# Designing a minibinder against a flowering-plant NADH:flavin oxidoreductase domain

This site poses two chemical problems at once. It offers a strand whose backbone can take hydrogen-bonding partners and, beside it, a helix where oily side chains lie among charged ones. A binder has to cover the oily surface without leaving polar groups stranded. The target is an NADH:flavin oxidoreductase/NADH oxidase N-terminal domain-containing protein from Mesangiospermae.

Here is the target: MEEASSQGGPTTLFSPYKMGKFNLSHRVVLAPMTRCRALNGVPQPALAEYYSQRSTVGGFLISEGTIISDTGAGFPHVPGIYNDEQVEAWKKVVDAVHAKGAIIFCQLWHVGRSSHEVYQPRGGAPISSTNNPISKRWRILLPDGSHGPYPKPRALEIHEIPQVVEQYRQAALNAVRAGLLLTTLKSEERILF

And here is our 63-residue starting binder: MLRITLDIETDDLRDVARKILRELLKMGVKEVKEFRVDGDEAVIRIRLEDDIEVEVRLRSRRR

In silico complex, binder last:
């Protein structure tokens, strides 16, 4: 991870100058998902400690994949940023990172068909642009620690596409409200359907 | 500039691309920057009223 200049105050999503100072290929860096850092999408205090421990003066971090909606989860304990409780919890993460003189970018994410009914609201099918499941040679981690096959997803109807776009839009605005930067001069928030 | 990119596979590339554009236009669109259907790919690029850009890339499922 490249060390980066400190970011003063709230920023705009679209500041090219700030984007030009950062390696846009990055990064999905990493937070360990298996350490129970979010509950029902809400970052817990341990997540703030995790990012604080990795913060250096003038450095920058890129968050773990942060889901745009409750349908976007594909493994246990993934954080989200689609409601006010989550935004408030992310503010605490951001404050901890800023206290160390670093900045943090949010990576917005929706897992698409790479999910399972156990992660979906009301046990529904994962949503995707296709109803074809992921190859049977690949397995998905389940909450009990075992692995199982990927289920058949529900294909989104065309009229649902604007709703997905709106979820990304609202999540991006929420990230900005929380004090996160977004990785998007050359980064693209992609949904693989 | 925030760009939201959707990657979609479909068998009916031209028809689906036109229907998706029609649905996206309901969102308060400032500008349609690109609508292109070329062989096995299509691209829709729009700018929303708040200057967020949406790009939909479609590919044919020819396998």
């Amino acid at each position: 991870m490249e060390e980066a200049s400190s970011q003063g105050g709230p920023t705009t999503l679209f500041s090219p100058y700030k984007m030009g100072k950062f390696n846009l290929s990055h990064r999905v860096v990493l937070a360990p998902m298996t350490r129970c850092r979010a509950l029902n999408g809400v970052p817990q205090p341990a997540l703030a400690e995790y990012y604080s421990q990795r913060s250096t003066v003038g450095g920058f971090l890129i968050s773990e994949g942060t889901i745009i909606s409750d349908t976007g989860a594909g493994f246990p304990h993934v954080p989200g940023i689609y409601n006010d409780e989550q935004v408030e919890a992310w503010k605490k993460v951001v404050d901890a990172v800023h206290a160390k003189g670093a900045i943090i970018f949010c990576q917005l994410w929706h897992v698409g068909r790479s999910s399972h009914e156990v992660y979906q609201p009301r046990g529904g099918a994962p949503i995707s642009s296709t109803n074809n499941p992921i190859s049977k040679r690949w397995r998905i981690l389940l909450p009990d620690g075992s692995h199982g096959p990927y289920p058949k997803p529900r294909a989104l109807e065309i009229h649902e596409i604007p709703q997905v776009v709106e979820q990304y839009r609202q999540a991006a605005l929420n990230a900005v409200r929380a004090g996160l930067l977004l990785t998007t001069l050359k980064s693209e928030e992609r949904i693989l359907f | 500039m925030l760009r939201i990119t959707l990657d979609i596979e479909t068998d009916d590339l031209r028809d689906v691309a036109r229907k998706i554009l029609r649905e996206l236009l309901k969102m308060g669109v400032k500008e349609v920057k690109e609508f292109r259907v070329d062989g096995d790919e299509a691209v829709i690029r729009i700018r929303l009223e708040d200057d967020i850009e949406v790009e939909v890339r479609l590919r044919s499922r020819r396998r």

Every residue we meet with a number above 100 belongs to the target. The binder's first strand pairs with the backbone of Glu189, Ile191 and Phe193, while its helix lies against Ile158, Pro162 and Val165. A script makes swaps in the incumbent, the best design so far. All structures here are computed, and each verdict on binding is a prediction drawn from a modelled interface, not a measurement.

1. We begin with L2V, V16A and L48H, a much poorer predicted binder. In the incumbent, Val16 on the helix rests against Ile158, while Leu2 and Leu48 only graze the target. The new design cannot be placed reliably, so we have no contacts to explain the loss.

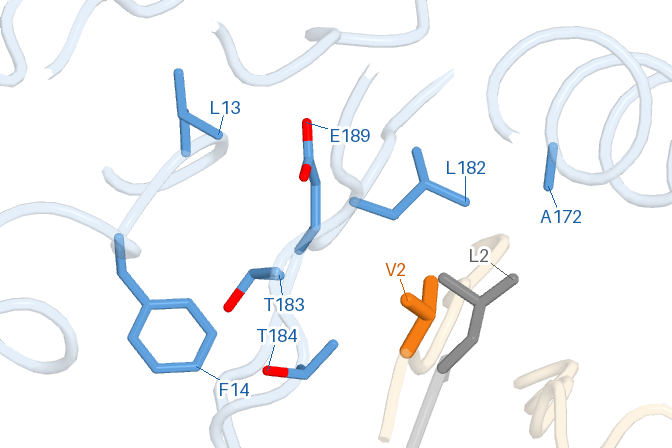
L2V near target Ala172, Leu182 and Glu189, with the old side chain gray, the new one orange and target residues blue. These views use one predicted model apiece and draw its polar contacts as dashes; the discussion ignores those that don't recur across predictions.

2. R3L with M27Y is predicted to weaken binding. On the first strand, Leu3 gives up arginine's salt bridge to Glu188 and its backbone bond to Glu189. On the helix, flexible Met27 covers Pro162, Val165 and Glu166, whereas the rigid tyrosine keeps only Pro162. Either loss could be responsible.

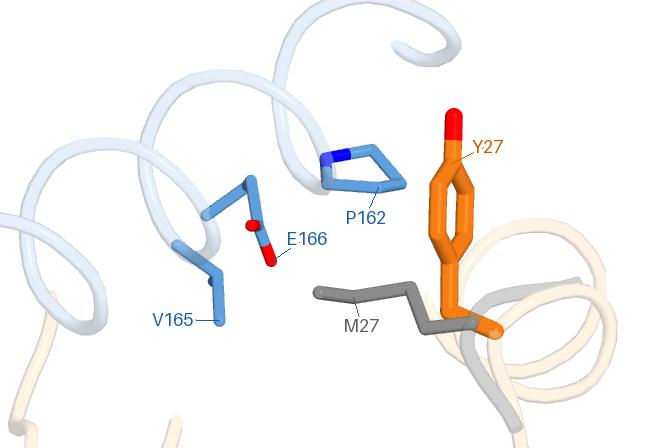
M27Y beside target Pro162, Val165 and Glu166.

3. With M1A and L24F, the modelled interaction gets much weaker. Residue 1 makes only glancing contact either way. Phe24 adds Val165 to leucine's contact with Pro162, but the binder shifts, and Ile20 and Glu23 leave Ile158. The ring may be too bulky to sit between the helices.

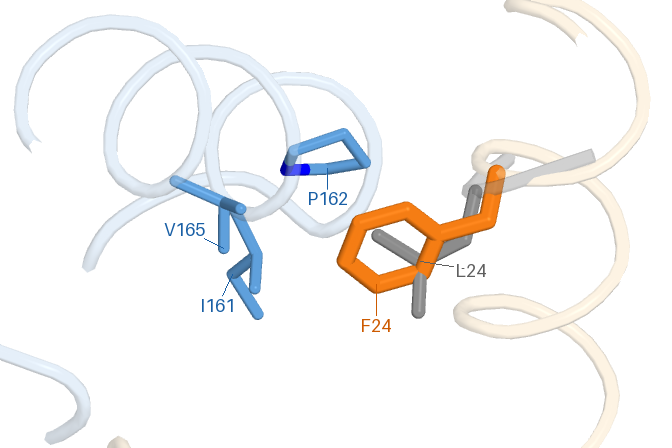
L24F with target Ile161, Pro162 and Val165.

4. The pair R3D and R61H is predicted to be neutral. Asp3 trades the bonds to Glu188 and Glu189 for packing against Lys186, and His61 loses a faint touch on Thr130. As the binder moves, Leu2 and Ile4 gain contacts and Val16 loses Ile158, changes that may cancel.

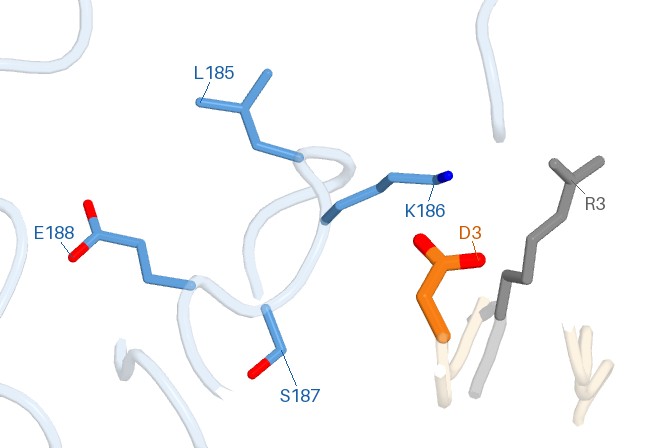
R3D near target Lys186 and Glu188.

5. D7E, I8L and D50N leave predicted binding about the same. Glu7 lies against Arg190 in place of a backbone bond to Phe193, and Leu8 stays on Ser129. In a binder loop, Asn50 replaces the salt bridge to Arg169 with a hydrogen bond, suggesting that this loop's charge is dispensable.

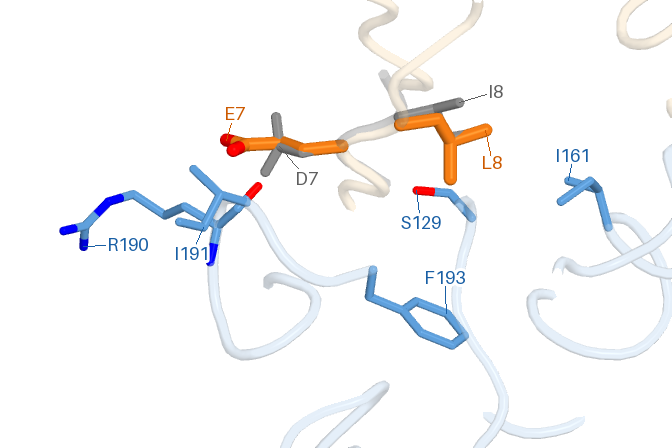
D7E and I8L with target Ser129, Arg190 and Phe193.

6. Together, L2G, E23I and L24F are predicted to be strongly deleterious. Leu2 starts with little contact, but Glu23 spans Ile158, His159 and Pro162, and Leu24 also meets Pro162. Disturbing that helix face is a plausible cause, though no dependable bound structure emerges to check it.

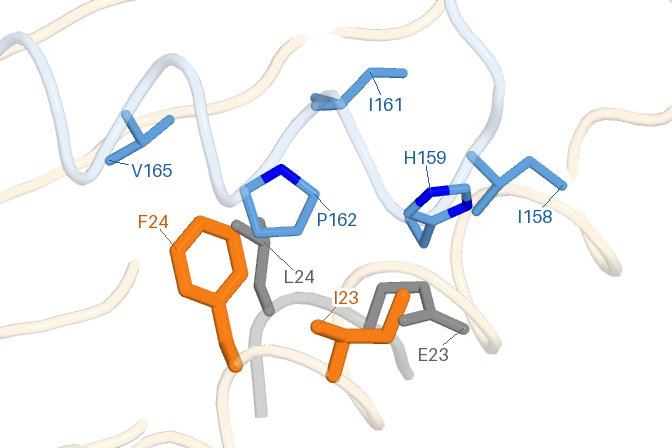
E23I and L24F near target Ile158, His159 and Pro162.

7. R3E with L48F is predicted to strengthen binding, and this design becomes the incumbent. Glu3 takes Lys186 as its salt-bridge partner in place of Glu188, and its backbone bond moves from Glu189 to Ile191. On the third strand, Phe48 presses against Val165 and Arg169, where leucine only brushed Arg169. The binder shifts and its helix loses some contact with Ile158. We cannot divide the credit between the swaps.

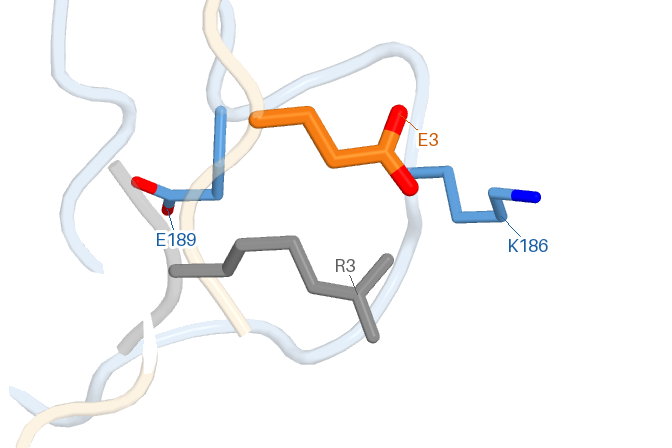
R3E with target Lys186 and Glu189, the old binder laid onto the new pose.

8. On that background, D7Y, R45T and R59F are predicted to be neutral. Tyr7 adds contact with Phe193 and keeps the hydrogen bond to Ser129, which involves backbone. Positions 45 and 59 have no lasting contact before or after, which may explain their tolerance.

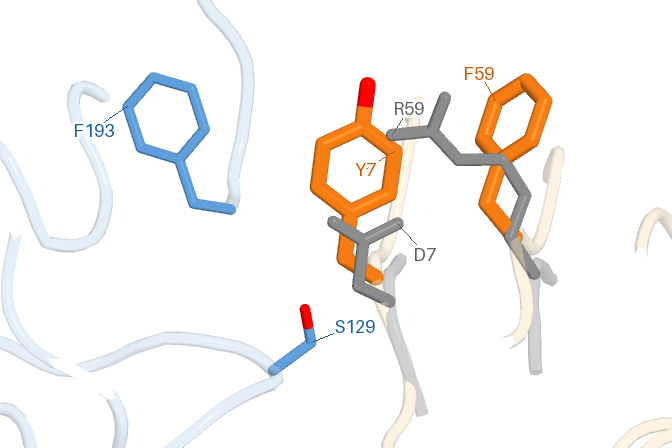
D7Y and R59F with target Ser129 and Phe193.

9. The design with K19F, I20F and D50N is expected to be a much weaker binder. In the incumbent, Lys19 skims Ile158, Ile20 meets Ile161, and Asp50 forms a salt bridge with Arg169. The variant has no trustworthy placement. Since D50N was tolerated in design 5, the adjacent rings on the helix are the likelier cause, although the background differs.

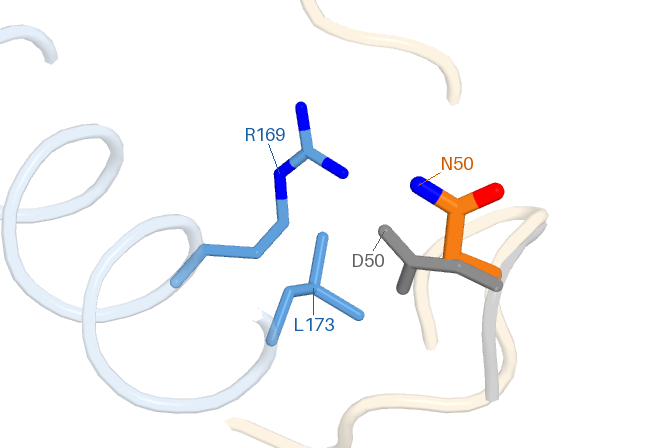
D50N with target Arg169 and Leu173, the variant laid onto the earlier design's pose.

10. L6Y and M27H give a poorer predicted binder. Tyr6, on the first strand, keeps Ser129 and Ile161 but exchanges Phe193 for Leu156 as the binder moves. His27 scarcely reaches Glu166, where methionine was packed. Both positions may suit a flexible nonpolar chain better than a polar ring.

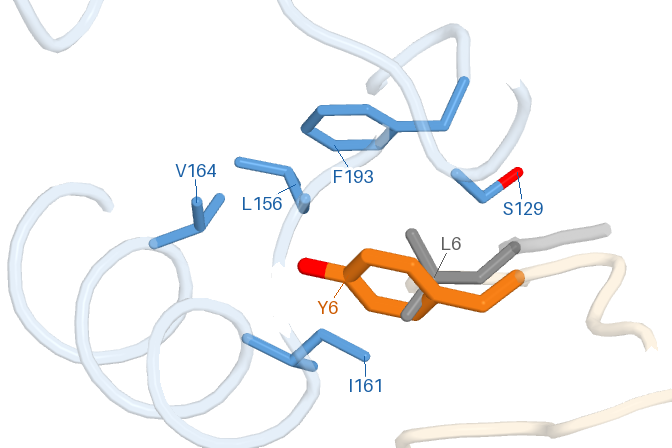
L6Y among target Ser129, Leu156, Ile161 and Phe193.

11. After D7N, I8N and E9N, the modelled interaction is essentially unchanged. This end of the first strand loses its hydrogen bonds from Asp7 to Ser129 and from Glu9 to Asn132, while residue 8 remains marginal. The binder resettles, and Thr5 picks up a bond to Ser129, perhaps in compensation.

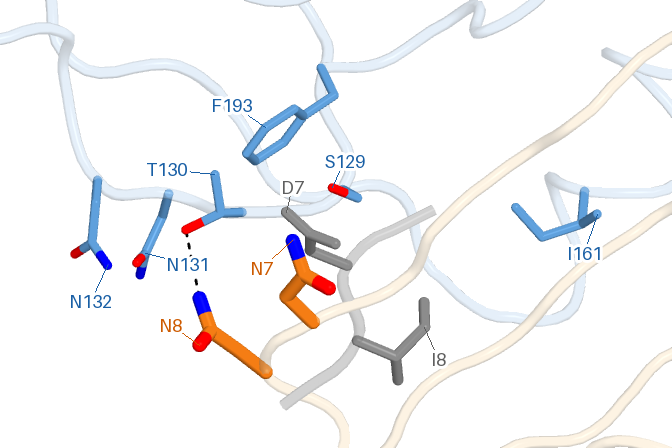
D7N and I8N near target Ser129, Asn132 and Phe193.

12. L2T, L6Q and K19R are predicted to be neutral. Thr2 keeps Tyr168 but loses Glu189, and Arg19, like lysine, just grazes Ile158. Gln6 loses Phe193, yet still lies against Ser129 and Ile161 and hydrogen-bonds to the Ser129 backbone. A polar group seems acceptable here when it finds a partner.

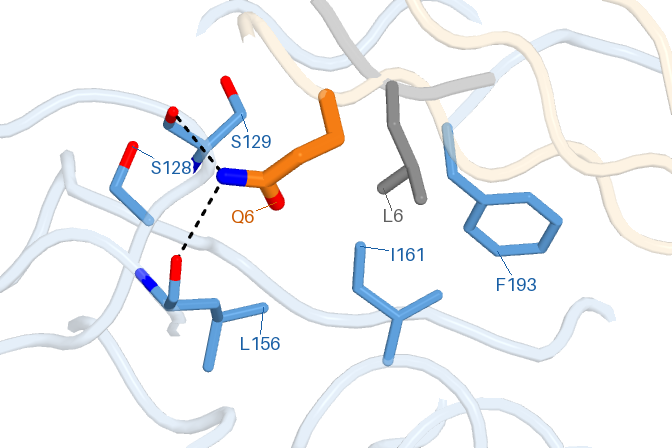
L6Q with target Ser129, Ile161 and Phe193.

13. L2S, F48L and D50E give a much better predicted binder, and all three are carried forward. Ser2 keeps Tyr168 and drops Glu189. The restored Leu48 now reaches Tyr168 as well as Val165 and Arg169, while Glu50 lets go of Arg169 and Leu173. The binder shifts, so that Thr5 pairs with the Ile191 backbone and Lys19 and Ile20 return to Ile158. The gain may come from this overall reseating, which we cannot assign to one swap.

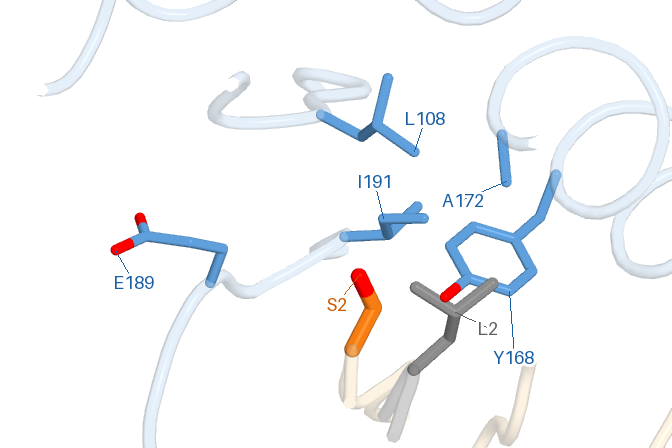
L2S near target Tyr168, Glu189 and Ile191.

14. I4A, D7L and M27D are predicted to weaken binding greatly. Shrinking Ile4 on the first strand trades Phe193 for Tyr168, while Leu7 retains the bond to Ser129. Asp27 loses all of methionine's contacts, with Pro162, Val165, Glu166 and Arg169. A short acid probably suits neither that oily patch nor the negative Glu166.

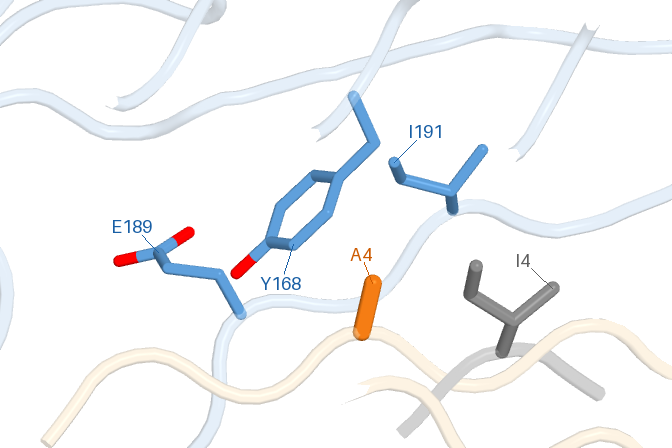
I4A with target Tyr168, Glu189 and Ile191, the old binder laid onto the new pose.

15. With S2L, E3R and D51G, the modelled interaction gets weaker. Leu2 adds contact with Leu108, and Gly51 in the loop hardly engages the target. The incumbent's Glu3 has backbone bonds to Glu189 and Ile191 and a salt bridge, now with Arg190. Arg3 loses all of these, possibly because like charges repel.

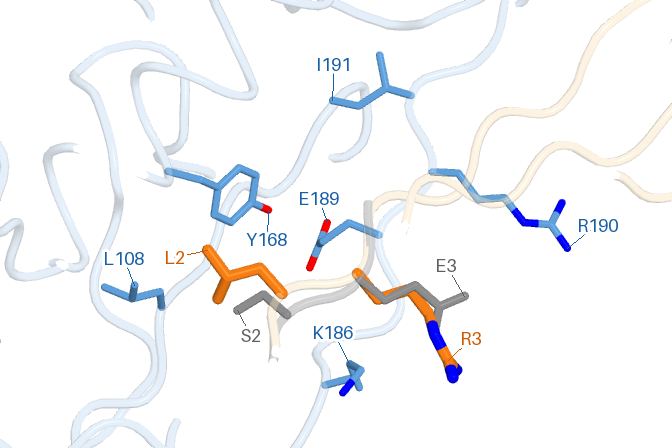
E3R and S2L with target Leu108, Tyr168 and Arg190.

16. The combination of I4L, E23A and L48F is predicted to be strongly deleterious. Each swap sheds something: Leu4 loses Ile191, Ala23 loses Ile158 and His159, and Phe48 loses Tyr168. Thr5 also stops pairing with Ile191. Phe48 was part of the gain in design 7, so either its effect depends on context or the other swaps dominate.

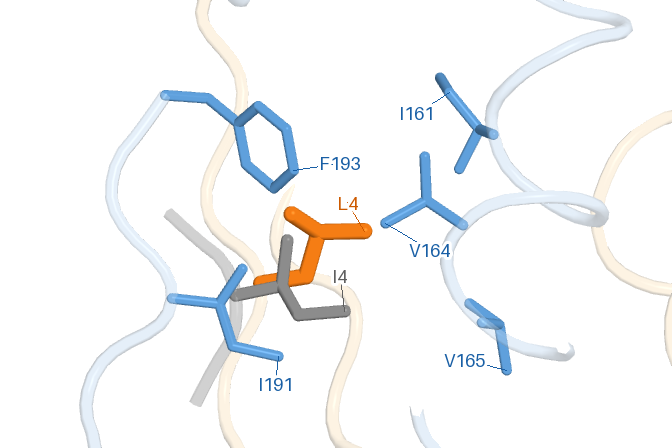
I4L among target Val165, Ile191 and Phe193.

17. S2I, E23R and K30E make a design expected to be a much weaker binder. Ile2 still meets Tyr168, and residue 30, on the second strand, stays off the target. Arg23 keeps His159 and Pro162 but loses Ile158, as does Lys19. The charge reversal at 23 is a suspect, though these modest contact changes do not fully explain so large a drop.

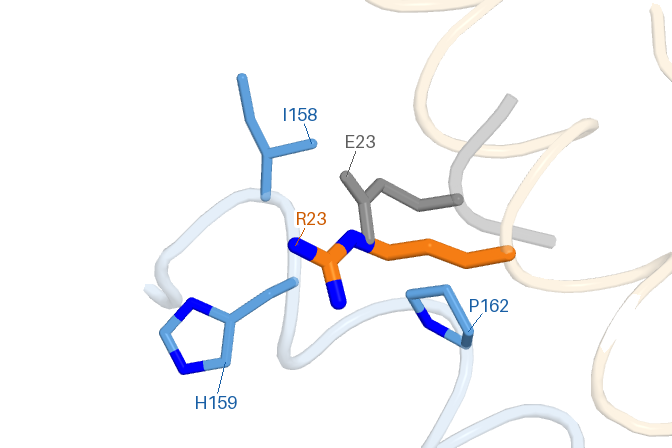
E23R beside target Ile158, His159 and Pro162.

The best design overall is design 13, a much better predicted binder than the start, with a confidently modelled interface. Its net swaps are L2S, R3E and D50E.

Here is its sequence: MSEITLDIETDDLRDVARKILRELLKMGVKEVKEFRVDGDEAVIRIRLEEDIEVEVRLRSRRR

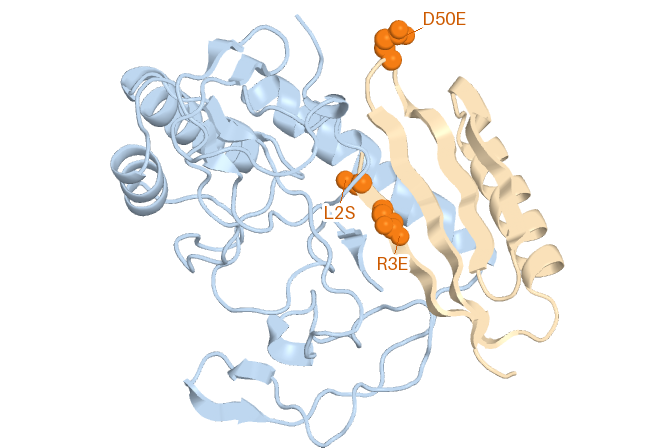
The final complex, with the target pale blue, the binder pale orange and side chains that differ from the start as orange spheres.

So what does this target want? Because swaps always come in groups, our preferences for single positions are inferences. The predictions favor a first strand that pairs with the target backbone from Glu189 to Phe193, with glutamate at binder position 3 near a positive partner, isoleucine at 4 against Ile191 and Phe193, and leucine, or perhaps glutamine, at 6. Serine suffices at 2, and positions 7 to 9 accept varied side chains.

Along the target helix, the predictions favor the binder's Ile20 and Glu23 against Ile158, and nonpolar Leu24 and Met27 over Pro162 and Val165. Leu48, Ile52 and Val54 gather around Tyr168, while Glu49 supplies the salt bridge to Arg169. They disfavor aromatic rings on the binder's helix face, replacing Glu23 or Met27, reshaping Ile4, and putting a positive charge back at position 3.